The target is mRNA interferase: MYRGEVWLVNLDPTVGTEISKKRPCIIVNDDAIGILPLKVIVPVTDWKERYAVRPWMVRLEPSTENSLAKVSGVDTFQIRSVSETRLVRKLGQISDSEMQLICQALAVVLNISHPIY

The starting antibody Fv, numbered sequentially along each chain: VH: EVQLVESGGGLVQPGGSLRLSCAASGFTFGYNNMNWVRQAPGKGLEWVGEILIKLKDGTTHYAESVKGRFTISRDDSKNSLYLQMNSLKTEDTAVYYCARTDWLFRADGTGFNGFDPWGQGTTVTVSS VL: DIVMTQTPLSLSVTPGQPASISCKSSQSLLEDDEYYGLNWVLQKPGQSPQRLIYEISNRASGVPDRFSGSGSGTDFTLKISRVEAEDVGVYYCMQSSGLYTFGQGTKLEIK

Here is the predicted structure of the unmutated complex.
Amino acid sequence: MYRGEVWLVNLDPTVGTEISKKRPCIIVNDDAIGILPLKVIVPVTDWKERYAVRPWMVRLEPSTENSLAKVSGVDTFQIRSVSETRLVRKLGQISDSEMQLICQALAVVLNISHPIY
Amino acid sequence: EVQLVESGGGLVQPGGSLRLSCAASGFTFGYNNMNWVRQAPGKGLEWVGEILIKLKDGTTHYAESVKGRFTISRDDSKNSLYLQMNSLKTEDTAVYYCARTDWLFRADGTGFNGFDPWGQGTTVTVSS
Amino acid sequence: DIVMTQTPLSLSVTPGQPASISCKSSQSLLEDDEYYGLNWVLQKPGQSPQRLIYEISNRASGVPDRFSGSGSGTDFTLKISRVEAEDVGVYYCMQSSGLYTFGQGTKLEIK
């Protein structure tokens, strides 16, 4: 289980407005951070045209490497830390450029000032 | 305190050009989509256009009434939004507001966009 | 473009009496079978516009509970249960389901 991998993740049970069900998710935490058996993930959903204007929604095109079946949205606002036991199976891997877009969207969600020192 | 302050309004002849500015403070300007909205004298509000953040390629959208004549731009290093108005018509006479796209969510997680805050407005008069 | 039609365009109300404003859209504002891109904006005399109600019925911060919104599909209503002097201004419905458009505005005055 490594950063940038796409996994099918069981997000149930959930509370309130949390995204639920089994969904593709992308591991975004650094591989060296691993004292506990947790992964930080962002879920993937079907692309909707209204997502184009949402700063936290990242559009991904399907590719052989990422194994997405169709144009998808990465919902970085639904970032969460989950137990590794929630990760069902690996589906694929995103590119470095796809990860960079996700990290830029996460900086928006978290209001992280750039640069970092 | 989140603030938007417009400037650059004035008197201009039909066919002329004018550039409006909007200075932003109190929030991370580069992470926010921005809008221009106008109000003709004695009339209602009319959305002019929007510009998205750089992560969304700075994409712009315009109302049909201004498309091809107006250009929205931004300079995130200066926390500034701009409206370049060309080929001005008397119908463009209005108070021009800048407004930040604001994202609001219900308890069930459904969300939508509105505008908050709005600037104080700057007046553009197009007449001979 | 989605056309927003408000009625009435002007309303004169005695303090303490109710007021009701209708807004109709040229097409459904329901998005993804989940939510509506319908807002209400208030412009008080001599002031910039300000958010009043978002997503049909949710009051913005600082908006009194005498303001309520309702509706679905293409038909929406803003109600003020007891009009006060501070409520004077122009009320706009605004849709955000497509490219933003406003209703014509409803001017609320005190008799």

All structures and binding outcomes here are computed predictions, not laboratory measurements.

There is reason to expect that heavy-chain Y31V and F105V with light-chain E34Q make binding much weaker. In the starting design, our first baseline, heavy-chain Y31 rests against target A107, V108, N111 and I112, and heavy-chain F105 against target W56 and F77. The variant cannot be placed reliably, perhaps because valines cannot cover what the rings do.

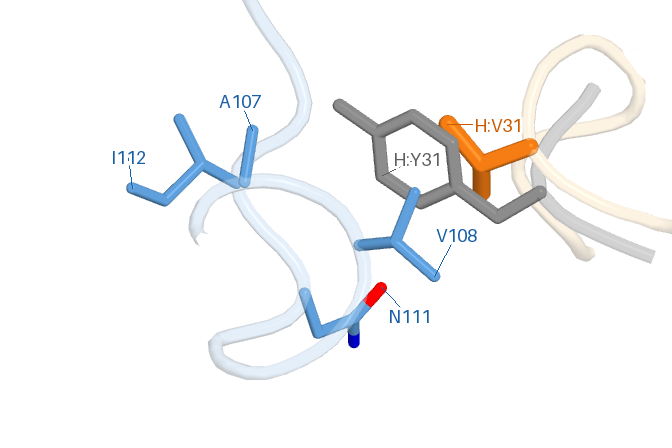
Heavy-chain Y31V beside target A107, V108, N111 and I112, with the old side chain gray, the new one orange and target residues blue. In every panel, a dashed line is a polar contact in that particular model; some don't hold up in repeat predictions, and the text doesn't count them.

In the presence of heavy-chain L104D and A107E, predicted binding is greatly diminished. Heavy-chain L104 has no lasting contact and A107 only grazes target T17, so direct contacts do not explain why the variant finds no dependable pose.

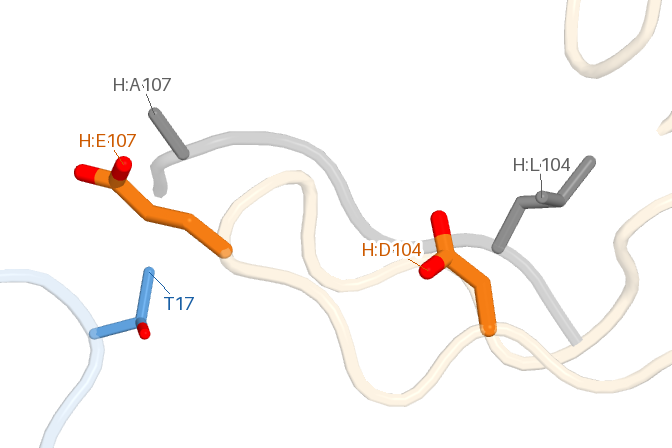
Heavy-chain A107E and L104D with target T17.

By the prediction, heavy-chain I53V, F105M and G109D severely compromise binding. The original residues respectively touch target P55, lie against W56 and F77, and skim T17. The variant's placement is uncertain, so poorer hydrophobic packing is only a possible cause.

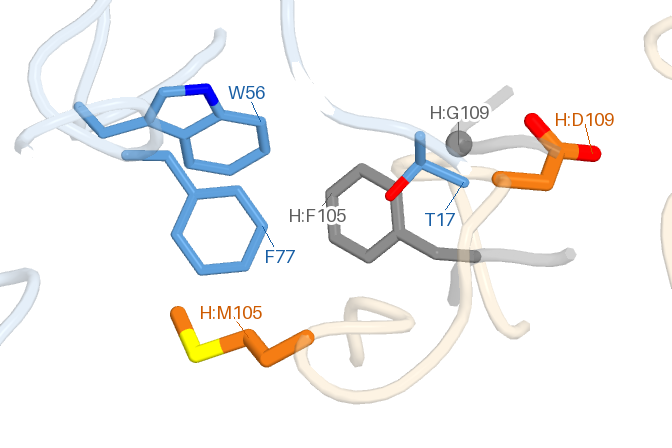
Heavy-chain F105M and G109D, overlaid on the baseline pose, with target T17, W56 and F77.

The expected effect of heavy-chain W103V with light-chain E31W and D32Y is sharply reduced target engagement. The baseline tryptophan spans target V53 through W56, while both light-chain acids meet target R50, D32 through a salt bridge. No reliable pose emerges, plausibly because a broad ring and complementary charges disappear together.

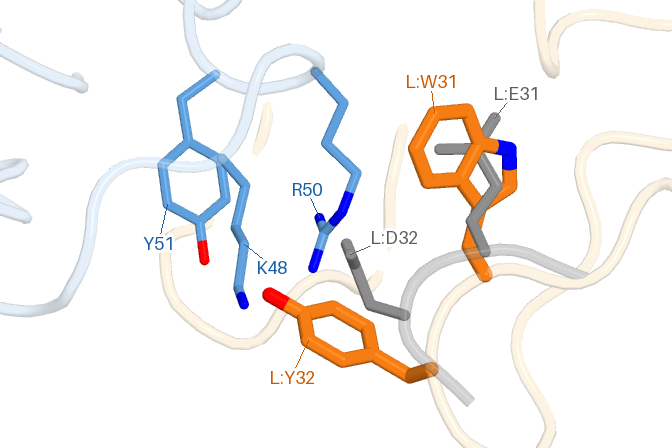
Light-chain D32Y and E31W, overlaid on the baseline pose, with target K48, R50 and Y51.

The mutant carrying heavy-chain T110D and N113P has greatly enhanced predicted binding. Neither original CDR-H3 residue holds a steady contact, but the new aspartate forms salt bridges with target R50 and R54. Light-chain E34 also pairs with R50, while light-chain D32 stops packing against it. Matching the arginines' positive charge probably helps, though the proline, still making no steady contact, could contribute by stiffening the loop. Both changes enter the baseline.

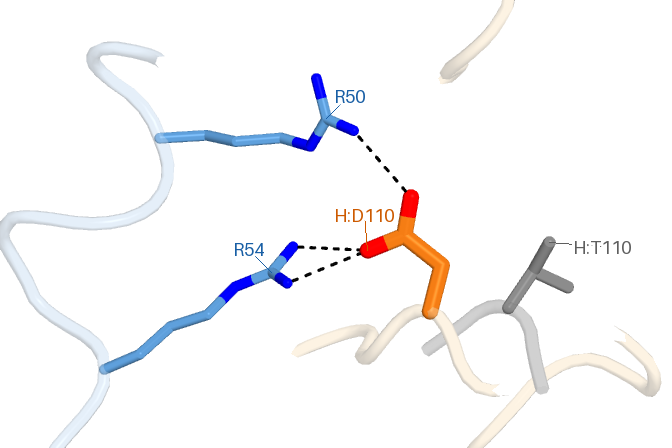
Heavy-chain T110D with target R50 and R54.

Heavy-chain L55F and G111M can be expected to make binding weaker. Heavy-chain L55 sits against target helix residues L101, Q104 and A105; phenylalanine trades L101 for P55 and V108. Methionine keeps glycine's backbone hydrogen bond to target R54 and reaches W56, but heavy-chain F105 loses target W56 and F77, suggesting competition for space. The light-chain E34 salt bridge also goes.

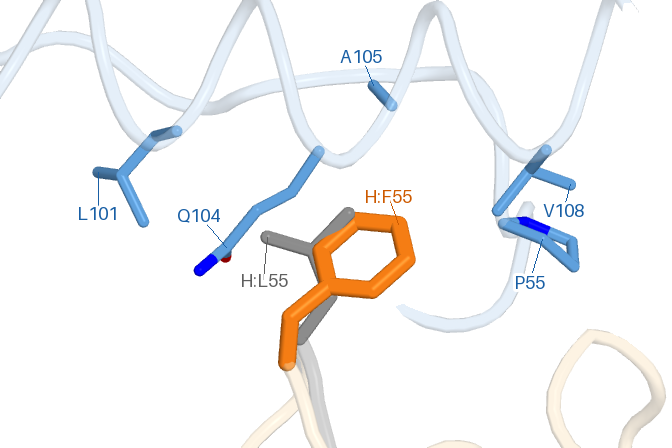
Heavy-chain L55F with target P55, L101, Q104, A105 and V108.

With heavy-chain Y31R and W103F and light-chain Y35F present, modelled binding is much diminished. Both phenylalanines keep their predecessors' partners, and arginine hydrogen-bonds to the target backbone but no longer packs against A107 or N111. The pose shifts, and heavy-chain T28 loses its hydrogen bond to target N111. Keeping similar neighbours may not preserve the fit.

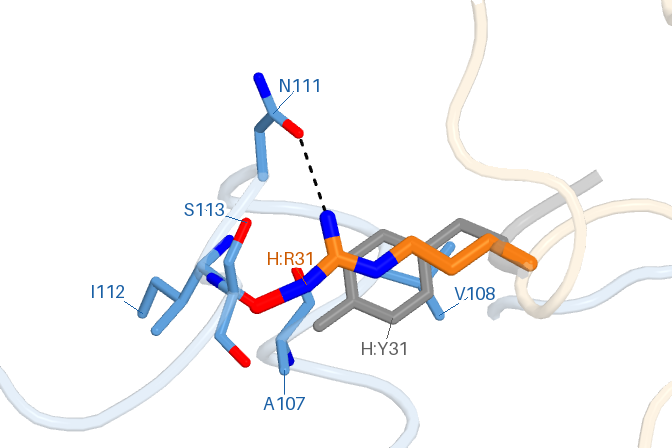
Heavy-chain Y31R with target A107, V108, N111, I112 and S113.

As computed, heavy-chain N33V, L55T and D108L appear to compromise binding. Valine cannot make asparagine's hydrogen bond to the target V53 backbone, and the short threonine retains only Q104 on the target helix. The new leucine reaches target I19 and Q78, apparently without making up the difference.

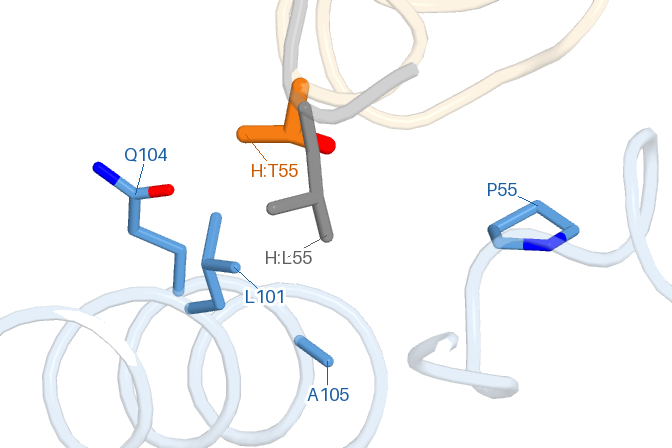
Heavy-chain L55T with target P55, L101, Q104 and A105.

The predicted effect of heavy-chain G111D and light-chain Y35Q is engagement far below the baseline. Aspartate replaces a backbone hydrogen bond to target R54 with a salt bridge and touches W56. Meanwhile, target R50 loses both the tyrosine's packing and its bridge to light-chain E34. Those losses, or the cost of burying an acid beside tryptophan, may outweigh the added charge pair.

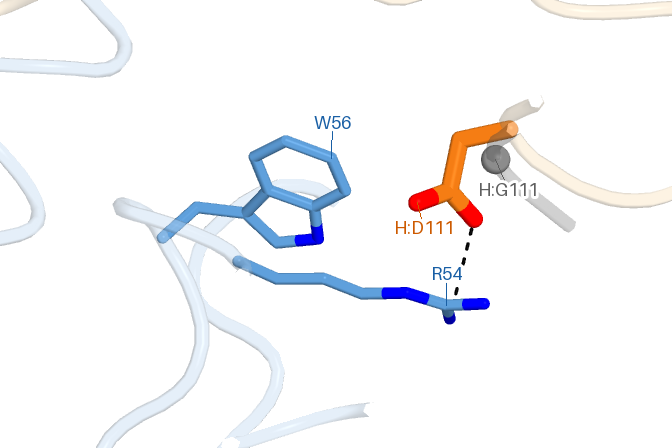
Heavy-chain G111D with target R54 and W56.

For the heavy-chain I53F and A107F mutant, expected binding is greatly diminished. The original side chains respectively lean on target P55 and brush T17. Larger rings might crowd these sites, but there is no trustworthy pose to check.

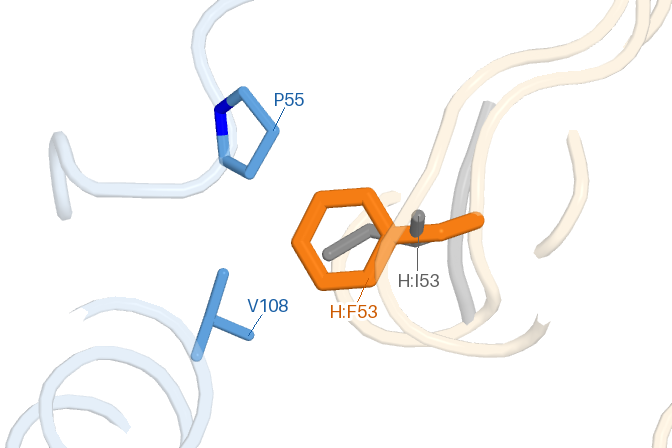
Heavy-chain I53F with target P55 and V108.

There is reason to expect that heavy-chain N33V, L55K and D110E make binding much weaker. Glutamate preserves the bridges to target R50 and R54. However, valine again forfeits the hydrogen bond to target V53, and lysine gives up target L101 and A105, nonpolar partners that probably suit leucine better.

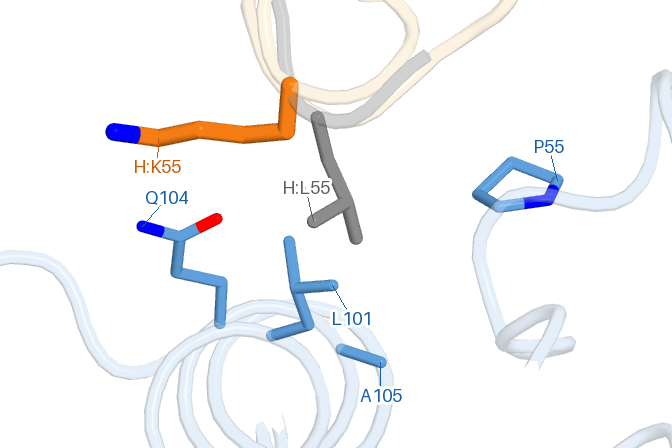
Heavy-chain L55K with target P55, L101, Q104 and A105.

In the presence of heavy-chain K56D and D108Q, computed binding falls steeply. Lysine lies against target A52 and P55 and hydrogen-bonds to the backbone of R54 and M57. Aspartate, shorter and unable to donate those bonds, hardly reaches this stretch. Heavy-chain position 108 makes only glancing contact either way, so the lysine's loss is the likelier cause.

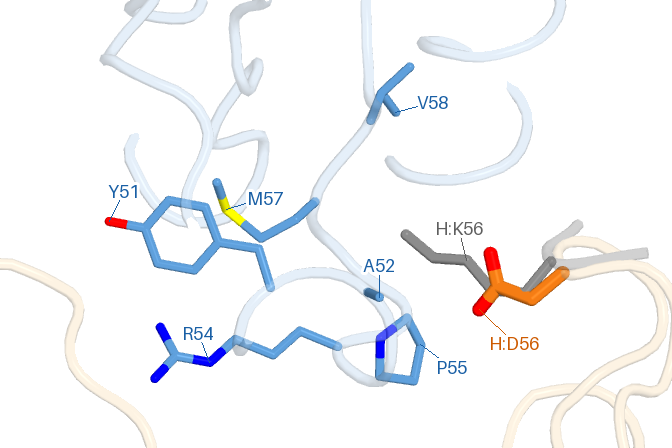
Heavy-chain K56D with target A52, R54, P55 and M57.

By the prediction, heavy-chain Y31V and light-chain E31Y compromise binding. Valine retains only target V108 and loses the hydrogen bond to the I112 backbone, while heavy-chain L55 slips off target L101. The new tyrosine and light-chain D32 gain contacts around target R50, seemingly too little to compensate.

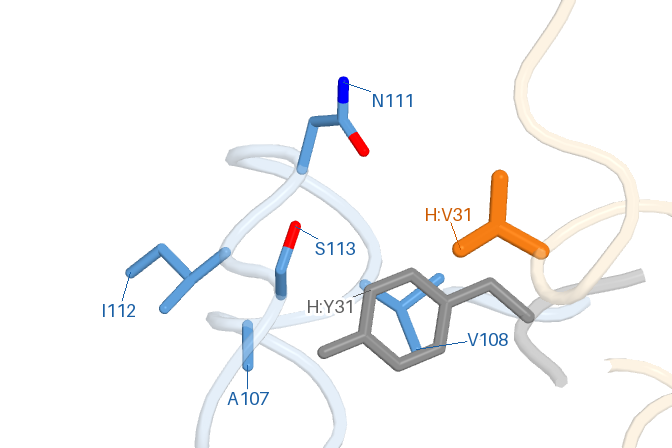
Heavy-chain Y31V with target A107, V108, N111, I112 and S113.

The modelled effect of heavy-chain G58Y and G111A with light-chain Y36T is improved engagement. Alanine keeps the backbone hydrogen bond to target R54 and sets its methyl group against W56; the other changed positions make no steady contact before or after. Light-chain E31 and D33 take over from D32 in bridging to target R50, and D33 now packs against target K48. A snug alanine is a plausible explanation, though this trial does not isolate it. All three changes join the baseline.

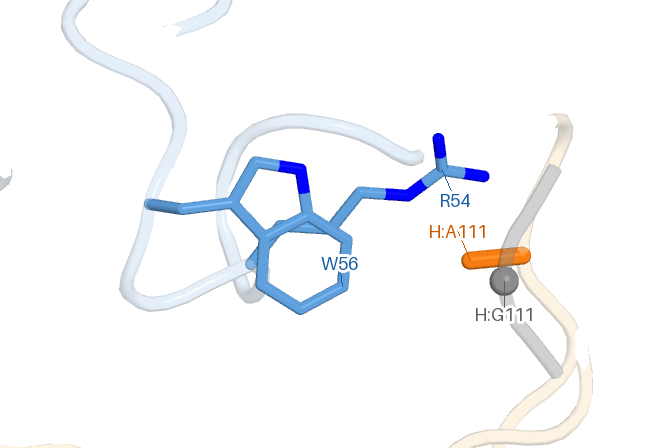
Heavy-chain G111A with target R54 and W56.

The heavy-chain K56T, W103E and D110K mutant has drastically diminished predicted binding. It removes the lysine that bonds to the target backbone and the ring covering target R54 through W56, and puts a positive charge where an acid meets target R50 and R54. Any of these could explain why it has no convincing pose.

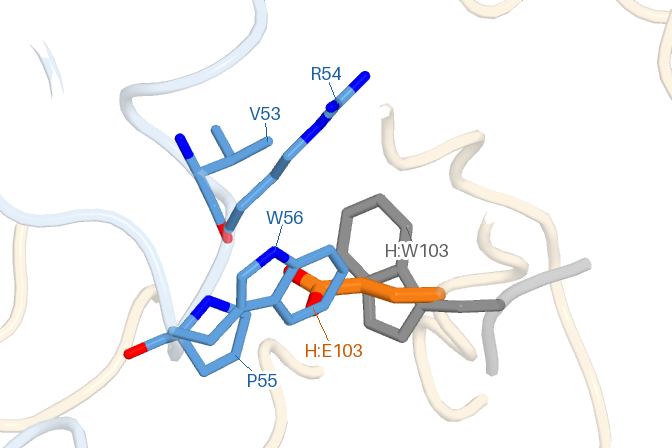
Heavy-chain W103E, overlaid on the baseline pose, with target V53, R54, P55 and W56.

Heavy-chain G109R and A111G with light-chain D33N are expected to make binding weaker. Arginine extends a faint contact with target T17 to E18, I19 and Q78, but approaches target R23, which may repel it. Glycine gives up the packing against target W56, and asparagine loses target K48 and R50, although neighbouring light-chain acids step in at R50.

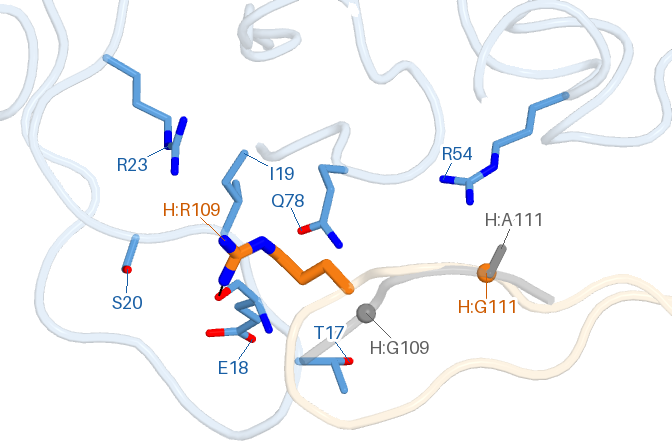
Heavy-chain G109R and A111G with target T17, E18, I19, R23, R54 and Q78.

With heavy-chain F105L, G109D and A111R present, predicted binding is diminished. Leucine leaves target W56 and F77, the new arginine moves against both, and aspartate settles on target T17. The light-chain salt bridges also rearrange. Arginine may be a poor substitute for phenylalanine on this aromatic surface, and the baseline stays.

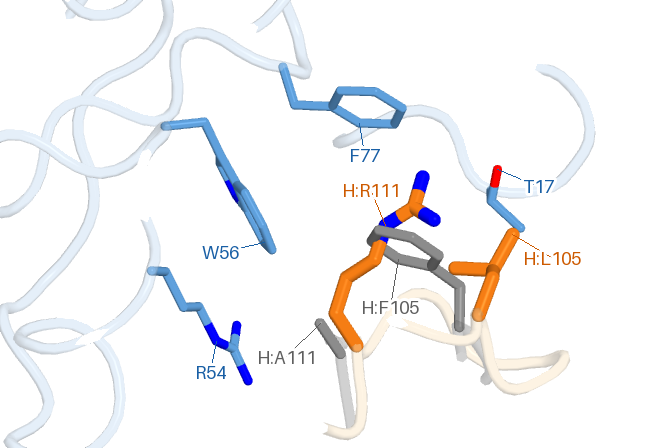
Heavy-chain A111R and F105L with target T17, R54, W56 and F77.

The best design carries heavy-chain G58Y, T110D, G111A and N113P and light-chain Y36T. Its interface is modelled with confidence, and it is predicted to bind far better than the start.

Its sequence is: VH: EVQLVESGGGLVQPGGSLRLSCAASGFTFGYNNMNWVRQAPGKGLEWVGEILIKLKDYTTHYAESVKGRFTISRDDSKNSLYLQMNSLKTEDTAVYYCARTDWLFRADGDAFPGFDPWGQGTTVTVSS VL: DIVMTQTPLSLSVTPGQPASISCKSSQSLLEDDEYTGLNWVLQKPGQSPQRLIYEISNRASGVPDRFSGSGSGTDFTLKISRVEAEDVGVYYCMQSSGLYTFGQGTKLEIK

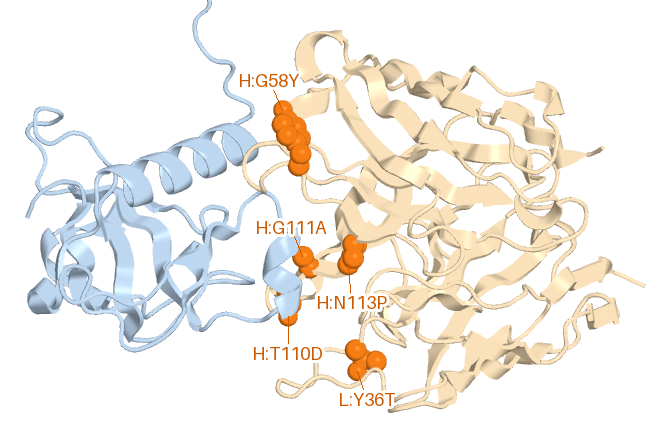
The final complex, with the target pale blue, the binder pale orange and the changed side chains as orange spheres.

Against this target, the predictions favor acids facing the basic patch of K48, R50 and R54: aspartate at heavy-chain 110 and the acidic light-chain run from E31 to D33, with light-chain Y35 alongside. They favor aromatic rings on the heavy chain, with Y31 against the target's A107 to I112 region, W103 over target R54 to W56, and F105 on target W56 and F77. Heavy-chain I53 and L55 supply aliphatic packing, heavy-chain N33 and K56 donate hydrogen bonds to the target backbone, and heavy-chain 111 seems best kept small, as alanine.

Because every trial combines changes, these individual preferences remain inferences. The predictions argue against shrinking the aromatic anchors, removing the hydrogen-bond donors, putting bulk or charge at heavy-chain 111, bringing positive charge near the target's arginines, or trading central contacts for new ones around target T17 and I19.